# Reading a nanobody interface with profilin-1

The target is profilin-1 (pfn-1), an actin-binding protein from Caenorhabditis elegans: MSGWNAYIDTMTAAAPSIKRCAIVGAADGSVWARTEADNVFKASEEELKTFVALFNDVTQVPAKGADIEGVHYVVPRTEESLIFGKKENTGFFAVKTKSAVLIAVYEGPNEVAAQVRKAVESMQTYLNNAGY

The starting binder is a 123-residue nanobody (VHH): QVQLQESGGGLVQPGGSLRLSCAASGFTFSTYDMYWVRQAPEKGLEWVSTISYSGSNTWYKDSVKGRFTVSRDNAKNTLYLQMNSLKPEDAAQYYCAKDYDILTGSFGEFDYRGQGTQVTVSS

Structure prediction before any mutation:
Amino acid sequence: MSGWNAYIDTMTAAAPSIKRCAIVGAADGSVWARTEADNVFKASEEELKTFVALFNDVTQVPAKGADIEGVHYVVPRTEESLIFGKKENTGFFAVKTKSAVLIAVYEGPNEVAAQVRKAVESMQTYLNNAGY
Amino acid sequence: QVQLQESGGGLVQPGGSLRLSCAASGFTFSTYDMYWVRQAPEKGLEWVSTISYSGSNTWYKDSVKGRFTVSRDNAKNTLYLQMNSLKPEDAAQYYCAKDYDILTGSFGEFDYRGQGTQVTVSS
Repeated sequence: MSGWNAYIDTMTAAAPSIKRCAIVGAADGSVWARTEADNVFKASEEELKTFVALFNDVTQVPAKGADIEGVHYVVPRTEESLIFGKKENTGFFAVKTKSAVLIAVYEGPNEVAAQVRKAVESMQTYLNNAGY
Repeated sequence: QVQLQESGGGLVQPGGSLRLSCAASGFTFSTYDMYWVRQAPEKGLEWVSTISYSGSNTWYKDSVKGRFTVSRDNAKNTLYLQMNSLKPEDAAQYYCAKDYDILTGSFGEFDYRGQGTQVTVSS
């Protein structure tokens, strides 16, 4: 996955409050790239498969919440290709491209969340334009 | 100055209906997603529903889905919540909000929610 790690680096550089992130296959949740080492993105294969399936109907997600890395998040907002989850002072943004789902887990207040969203949506746009 | 004013609460029997309104001023209403939240006595703030800025998308807490309908009229700067088939567990003070932090009960730098409207469900 040599090329996909660069996209991880780009997102984390654009929004330093991102603590962990991953790029996973939209069809099956397979990990294409993730943060490693001290900031390993730790989600099971089964959890990721369930998570990416949420994009099949995002309108159902706020009612149920979402689980990632074994953590349950309240989902106060979704869009066609975006899921926003919150838990205490942490949260995630997940966005879907043609072939992938980008997941970024962050810490901080709502002002930080806006930076994270911008970073993942910018990458979403880039990957979609590149055919992914 | 952002102002939100909820109305339409009251006392209803189980199975009854109420329609809540939220009049908004002091900001460009049509560019903000809007939220309904509620607070029962001695409980924290609970998210109920979200509607996108255009009204094209809606989201609901599982326990109210199929019974509650959120809508907005951007020409009138007004947000609505139609509540049907009301249950005792729906009794709460209902607030509309321009922004949220559901886990802390804070709505940012200003009070981005109104004073609320009381919904009471009793036989």

The site on profilin takes in helical residues between Thr10 and Ala14, the following loop with Pro16 and Ser17, another loop at Gly108 and Pro109, and a helical face from Glu111 to Tyr126. Residues are numbered sequentially along each chain, without an antibody numbering scheme.

All structures and binding effects here are computed, not measured.

## 1. p.Asp99Trp

With p.Asp99Trp, would the binder hold the target more firmly? Yes, far more firmly, by prediction.

The starting design has no reliable placement on profilin. With tryptophan at this CDR3 position it acquires one, and Trp99 lies against the target's Gln115, Lys118 and Ala119. A broad indole ring can cover an alanine and the hydrocarbon portions of its longer neighbours, which probably suits this helix better than a short, charged aspartate does. This candidate becomes the best design so far.

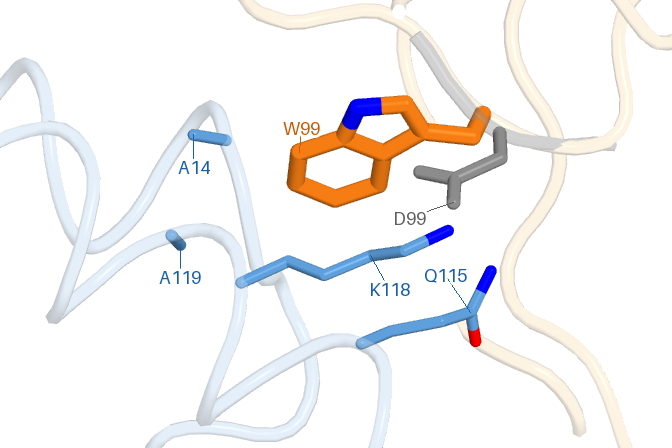
In p.Asp99Trp, with the old binder laid onto the new pose, the old side chain is gray, the new one orange, and target Ala14, Gln115, Lys118 and Ala119 blue. Throughout, dashed lines are the polar contacts of just the one model drawn; the text counts only contacts that most of the models share.

## 2. p.Trp59Tyr + p.Trp99Asp + p.Glu109Trp

What is your call on p.Trp59Tyr + p.Trp99Asp + p.Glu109Trp: keep, cut or indifferent? Cut; predicted binding is far worse.

In CDR2, Tyr59 still rests on target Thr12, Ala13 and Pro16, but lacks the hydrogen bond Trp59 makes to the Thr12 backbone. Asp99 retains contact with target Lys118 and forms a salt bridge to it, while leaving Gln115 and Ala119. In CDR3, Trp109 only grazes Lys118, where Glu109 had no lasting contact.

Elsewhere, binder Asp33, Thr50 and Tyr53 gain packing, and Leu103 loses target Tyr126. Removing Trp99 is the likeliest cause, though the substitutions cannot be separated here.

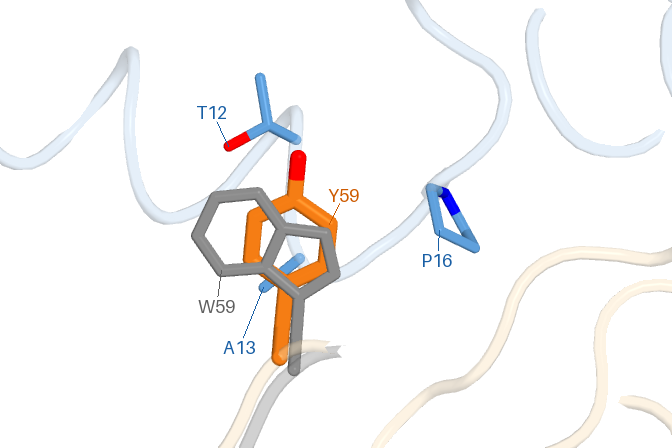
The p.Trp59Tyr substitution is shown with target Thr12, Ala13 and Pro16.

## 3. p.Trp59Tyr + p.Trp99Asp + p.Gly105Glu

Should p.Trp59Tyr + p.Trp99Asp + p.Gly105Glu bind worse than the best design so far? Yes, though the predicted loss is slight.

Tyr59 again keeps the packing without the hydrogen bond, and Asp99 trades the ring's contacts for a salt bridge to target Lys118. Binder Asp33 and Tyr53 gain contact with target Gln115 and Ser17, respectively. Position 105 in CDR3 has no stable partner as either glycine or glutamate, so the contacts do not explain why this loss is so much milder. Candidate 1 stays.

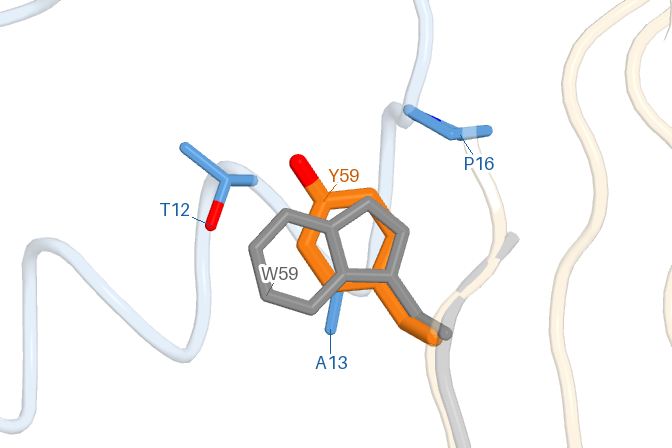
Target Thr12, Ala13 and Pro16 are drawn around p.Trp59Tyr.

## 4. p.Ser106Tyr

Would p.Ser106Tyr give the binder a firmer hold? No, its modelled hold is far weaker.

Ser106 in CDR3 makes no lasting contact with profilin, yet with tyrosine there the nanobody can no longer be placed with confidence. No lost contact at this position accounts for that. Perhaps the rigid aromatic ring changes the shape of the loop that carries Trp99. Serine stays.

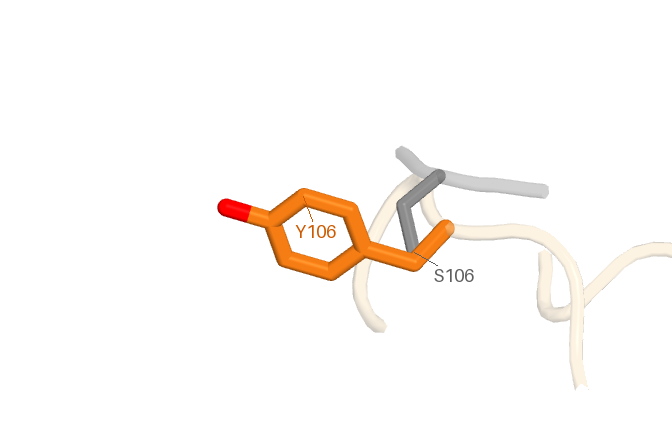
The p.Ser106Tyr substitution appears with no target residue close enough to draw.

## 5. p.Trp59Tyr + p.Glu109Asp

Keep, cut or indifferent: where does p.Trp59Tyr + p.Glu109Asp fall? Keep; predicted binding improves.

Tyr59 covers target Thr12, Ala13 and Pro16 as tryptophan does, and the lost hydrogen bond to the Thr12 backbone appears dispensable. Neither glutamate nor aspartate at binder position 109 steadily touches the target. The smaller ring may fit the alanine and proline more comfortably, but this candidate alone cannot assign the credit. Both substitutions join Trp99 in the best design so far.

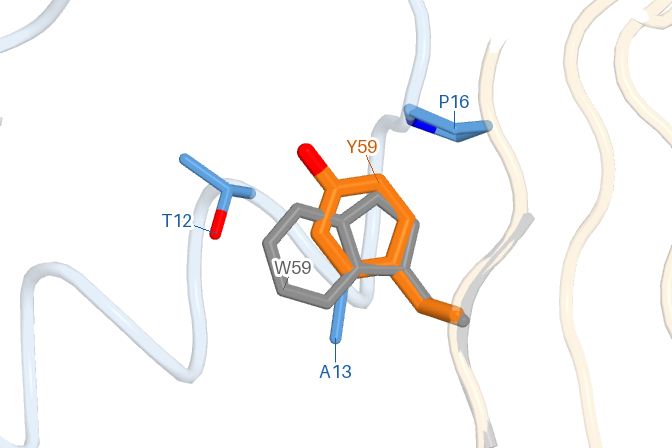
This view places p.Trp59Tyr beside target Thr12, Ala13 and Pro16.

## 6. p.Asp101Asn + p.Leu103Phe

Should we expect p.Asp101Asn + p.Leu103Phe to bind worse? No, it is predicted to bind about the same.

Both CDR3 positions keep their roles. Asn101 hydrogen-bonds to target Ser122 as aspartate does, suggesting that the bond needs no charge. Phe103, like leucine, sits against target Thr10, Ser122, Met123 and Tyr126, a patch that seems to accept either hydrophobic shape. Meanwhile, binder Asp33 gains a hydrogen bond to the target's Ser17 backbone, and Trp99 loses its packing against Gln115. Neither substitution is carried forward.

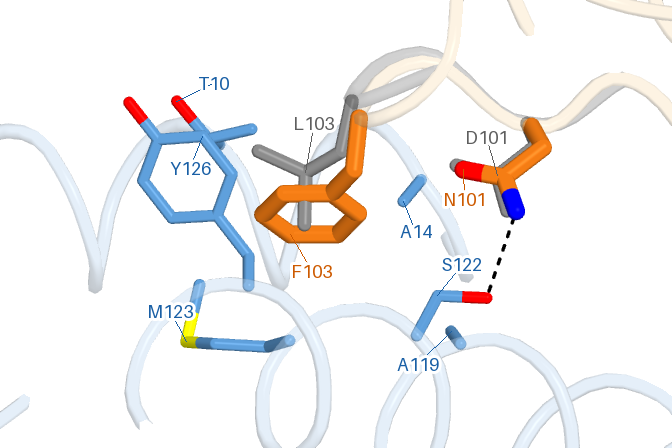
The pair p.Asp101Asn + p.Leu103Phe is shown with target Thr10, Ala14, Ala119, Ser122, Met123 and Tyr126.

## 7. p.Trp99Asp + p.Asp109Ala

Carrying p.Trp99Asp + p.Asp109Ala, would the nanobody grip profilin more tightly? No, its computed grip is far looser.

Asp99 pairs with target Lys118 but gives up the ring's packing across Gln115, Lys118 and Ala119. Binder position 109 has no steady contact before or after, while Thr50 gains one with target Ala13. An exposed salt bridge competes with water, which may be why it does not make up for the covered surface lost. Candidate 5 remains in place.

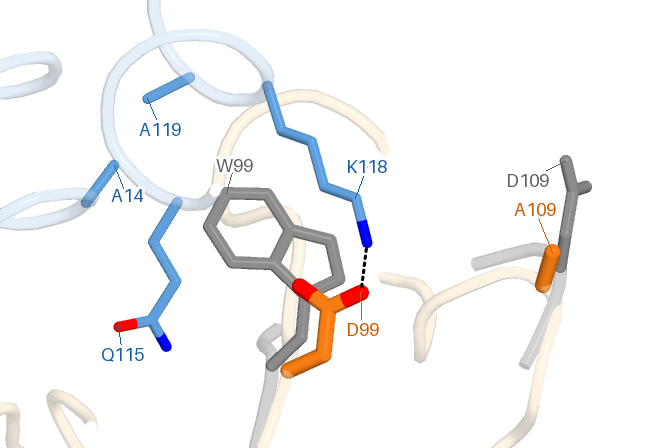
Target Ala14, Gln115, Lys118 and Ala119 accompany p.Trp99Asp + p.Asp109Ala.

## 8. p.Trp99Asp + p.Thr104Pro + p.Asp109Glu

Would you keep p.Trp99Asp + p.Thr104Pro + p.Asp109Glu, cut it, or call it even? Cut it; predicted binding falls sharply.

No dependable bound arrangement remains. Trp99's ring is gone, and binder Thr104, which only brushes target Ser122, becomes a proline that restricts the CDR3 backbone. Position 109 had no stable contact to lose. Proline may compound the loss of tryptophan, but its own effect is not isolated.

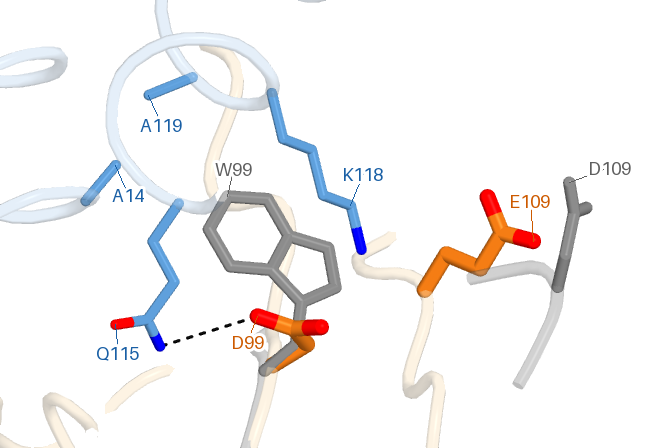
The substitutions p.Trp99Asp + p.Asp109Glu are drawn with target Ala14, Gln115, Lys118 and Ala119.

## 9. p.Thr28Ser + p.Ser54Thr + p.Tyr112Ser

Is p.Thr28Ser + p.Ser54Thr + p.Tyr112Ser likely to bind worse than the best design so far? No, it is predicted to bind slightly better.

These binder positions lie in CDR1, CDR2 and CDR3, respectively, and none consistently touches profilin in either form. Binder Asp33 does gain a hydrogen bond to the backbone of target Ser17. A small adjustment of the loops may be responsible, although the same bond appears in candidate 6 without a net gain. All three substitutions are carried forward, with none singled out.

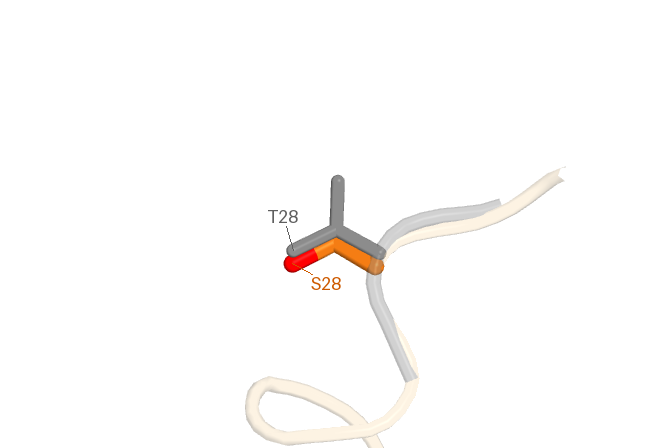
The p.Thr28Ser substitution is shown without target residues, none being near enough.

## 10. p.Ser28Thr + p.Lys65Arg + p.Asp109Glu

Would p.Ser28Thr + p.Lys65Arg + p.Asp109Glu strengthen the hold? No, the predicted hold is about as firm as before.

Each substitution preserves its chemistry: a hydroxyl in CDR1, a positive charge in the framework and a negative charge in CDR3. None has a lasting target contact before or after, which fits the flat result. Candidate 9 stays.

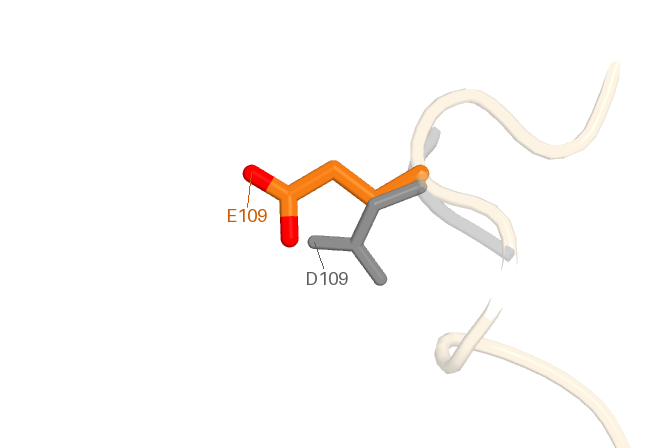
This close-up shows p.Asp109Glu, with no target residue in drawing range.

## 11. p.Asp109Glu

What about p.Asp109Glu alone: keep, cut or indifferent? Indifferent; computed binding is flat.

Neither acid engages profilin steadily, and Asp109 is retained. This also sheds light on candidate 5. If the two acids are interchangeable, Tyr59 probably supplied that improvement, although the surrounding sequence now differs a little.

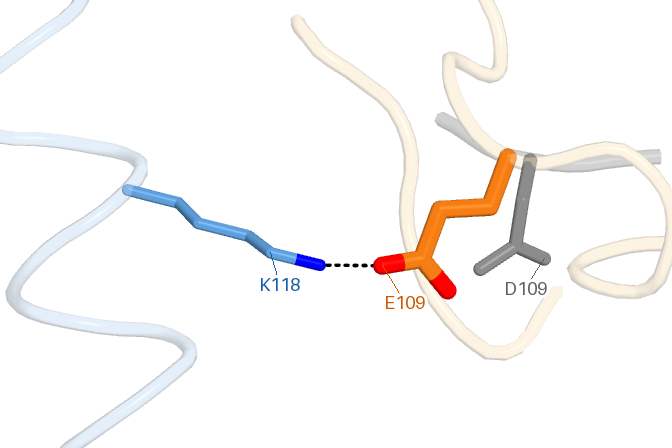
The p.Asp109Glu substitution is drawn with target Lys118.

## 12. p.Ser28Thr + p.Ser106Lys + p.Asp109Glu

Should p.Ser28Thr + p.Ser106Lys + p.Asp109Glu bind worse than the best design so far? No, the prediction is about the same.

None of these binder positions has a persistent target contact in either form, and the candidate is set aside. Since a long, flexible lysine is tolerated at 106, the trouble with tyrosine probably lies in its ring rather than in merely being larger than serine.

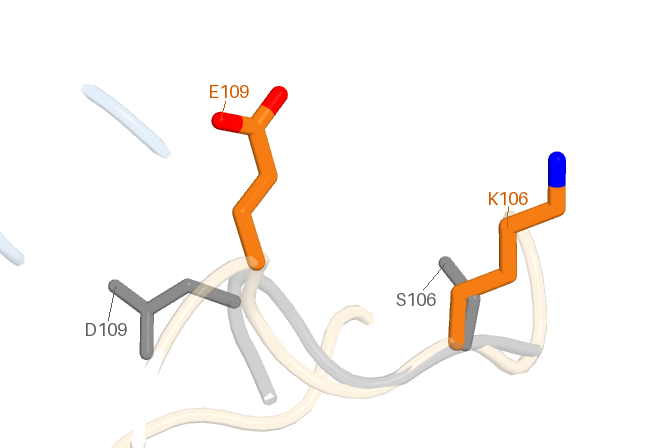
The pair p.Ser106Lys + p.Asp109Glu appears with no target residue near enough to include.

## 13. p.Ser28Thr + p.Asp109Glu + p.Asp111Gln

With p.Ser28Thr + p.Asp109Glu + p.Asp111Gln, would the binder hold on more firmly? No, modelled binding is about unchanged.

Binder positions 28 and 111 remain without steady contacts, but Glu109 now forms a salt bridge to target Lys118 that Asp109 lacks. As at position 99, pairing with this lysine seems to earn little. These substitutions are not kept.

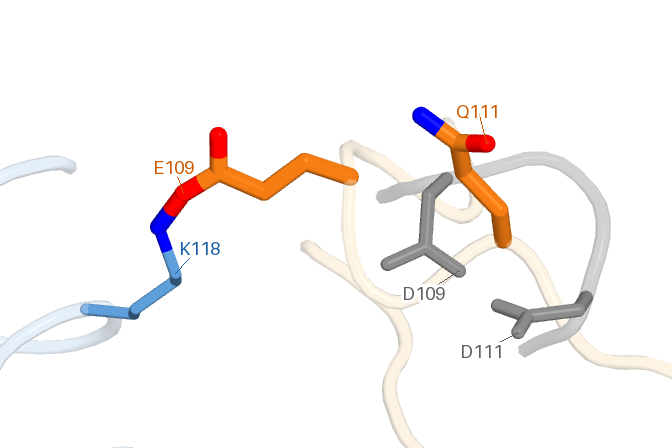
Target Lys118 is shown with p.Asp109Glu + p.Asp111Gln.

## 14. p.Asp33Leu

How would you call p.Asp33Leu: keep, cut or indifferent? Cut; predicted binding is far worse.

Asp33 in CDR1 rests against target Pro16, hydrogen-bonds to both the side chain and backbone of Ser17, and uses its own backbone to bond with Gln115. With leucine, the binder has no trustworthy placement. Leucine branches much like aspartate, but its side chain cannot form hydrogen bonds, so losing the links to Ser17 is a likely cause.

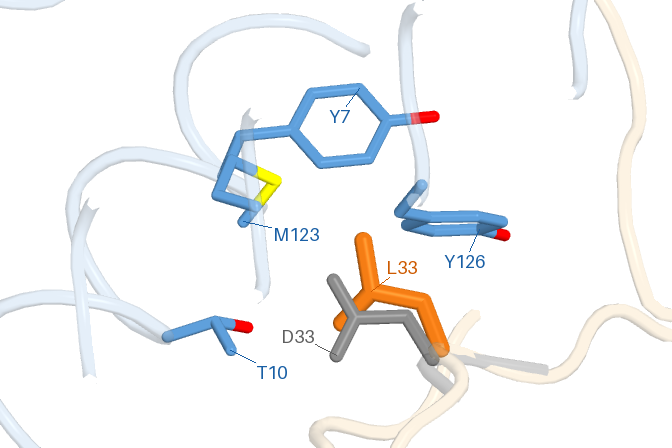
With the old binder laid onto the new pose, p.Asp33Leu is shown with target Tyr7, Thr10, Met123 and Tyr126.

## The resulting design

Candidate 9 is the best overall: QVQLQESGGGLVQPGGSLRLSCAASGFSFSTYDMYWVRQAPEKGLEWVSTISYTGSNTYYKDSVKGRFTVSRDNAKNTLYLQMNSLKPEDAAQYYCAKWYDILTGSFGDFDSRGQGTQVTVSS

It carries p.Thr28Ser + p.Ser54Thr + p.Trp59Tyr + p.Asp99Trp + p.Glu109Asp + p.Tyr112Ser. Its interface is modelled with confidence, and it is predicted to bind far better than the starting design.

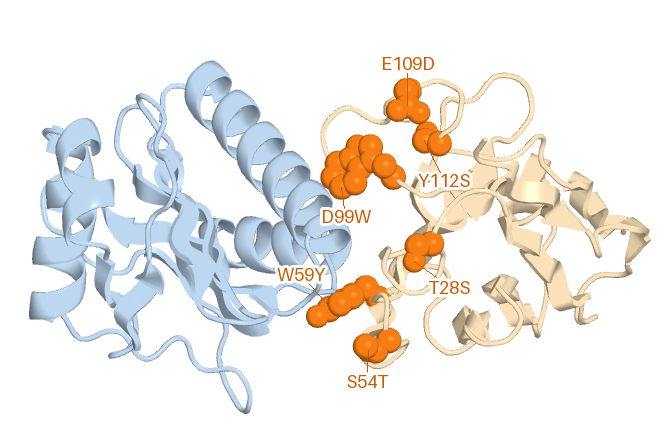
The whole complex shows the target in pale blue, the binder in pale orange, and side chains that differ from the start as orange spheres.

## What profilin-1 wants from a binder

The predictions favor tryptophan at binder position 99, spread across target Gln115, Lys118 and Ala119, and a hydrogen-bonding aspartate at 33, facing target Ser17. At 59 they favor an aromatic ring over target Thr12, Ala13 and Pro16, probably tyrosine ahead of tryptophan.

They accept aspartate or asparagine at 101 to bond with target Ser122, and leucine or phenylalanine at 103 against Met123 and Tyr126, though these alternatives were only tried together. Unvaried binder residues fill out the modelled interface, including Tyr32 on target Glu111 and Gln115, Tyr53 on Gly108, Pro109 and Val112, and Ile102 on Ala13 and Ala14.

The predictions argue against trading Trp99's packing for a salt bridge to target Lys118, replacing Asp33 with leucine, or putting tyrosine at binder position 106, even though serine there has no steady contact to lose.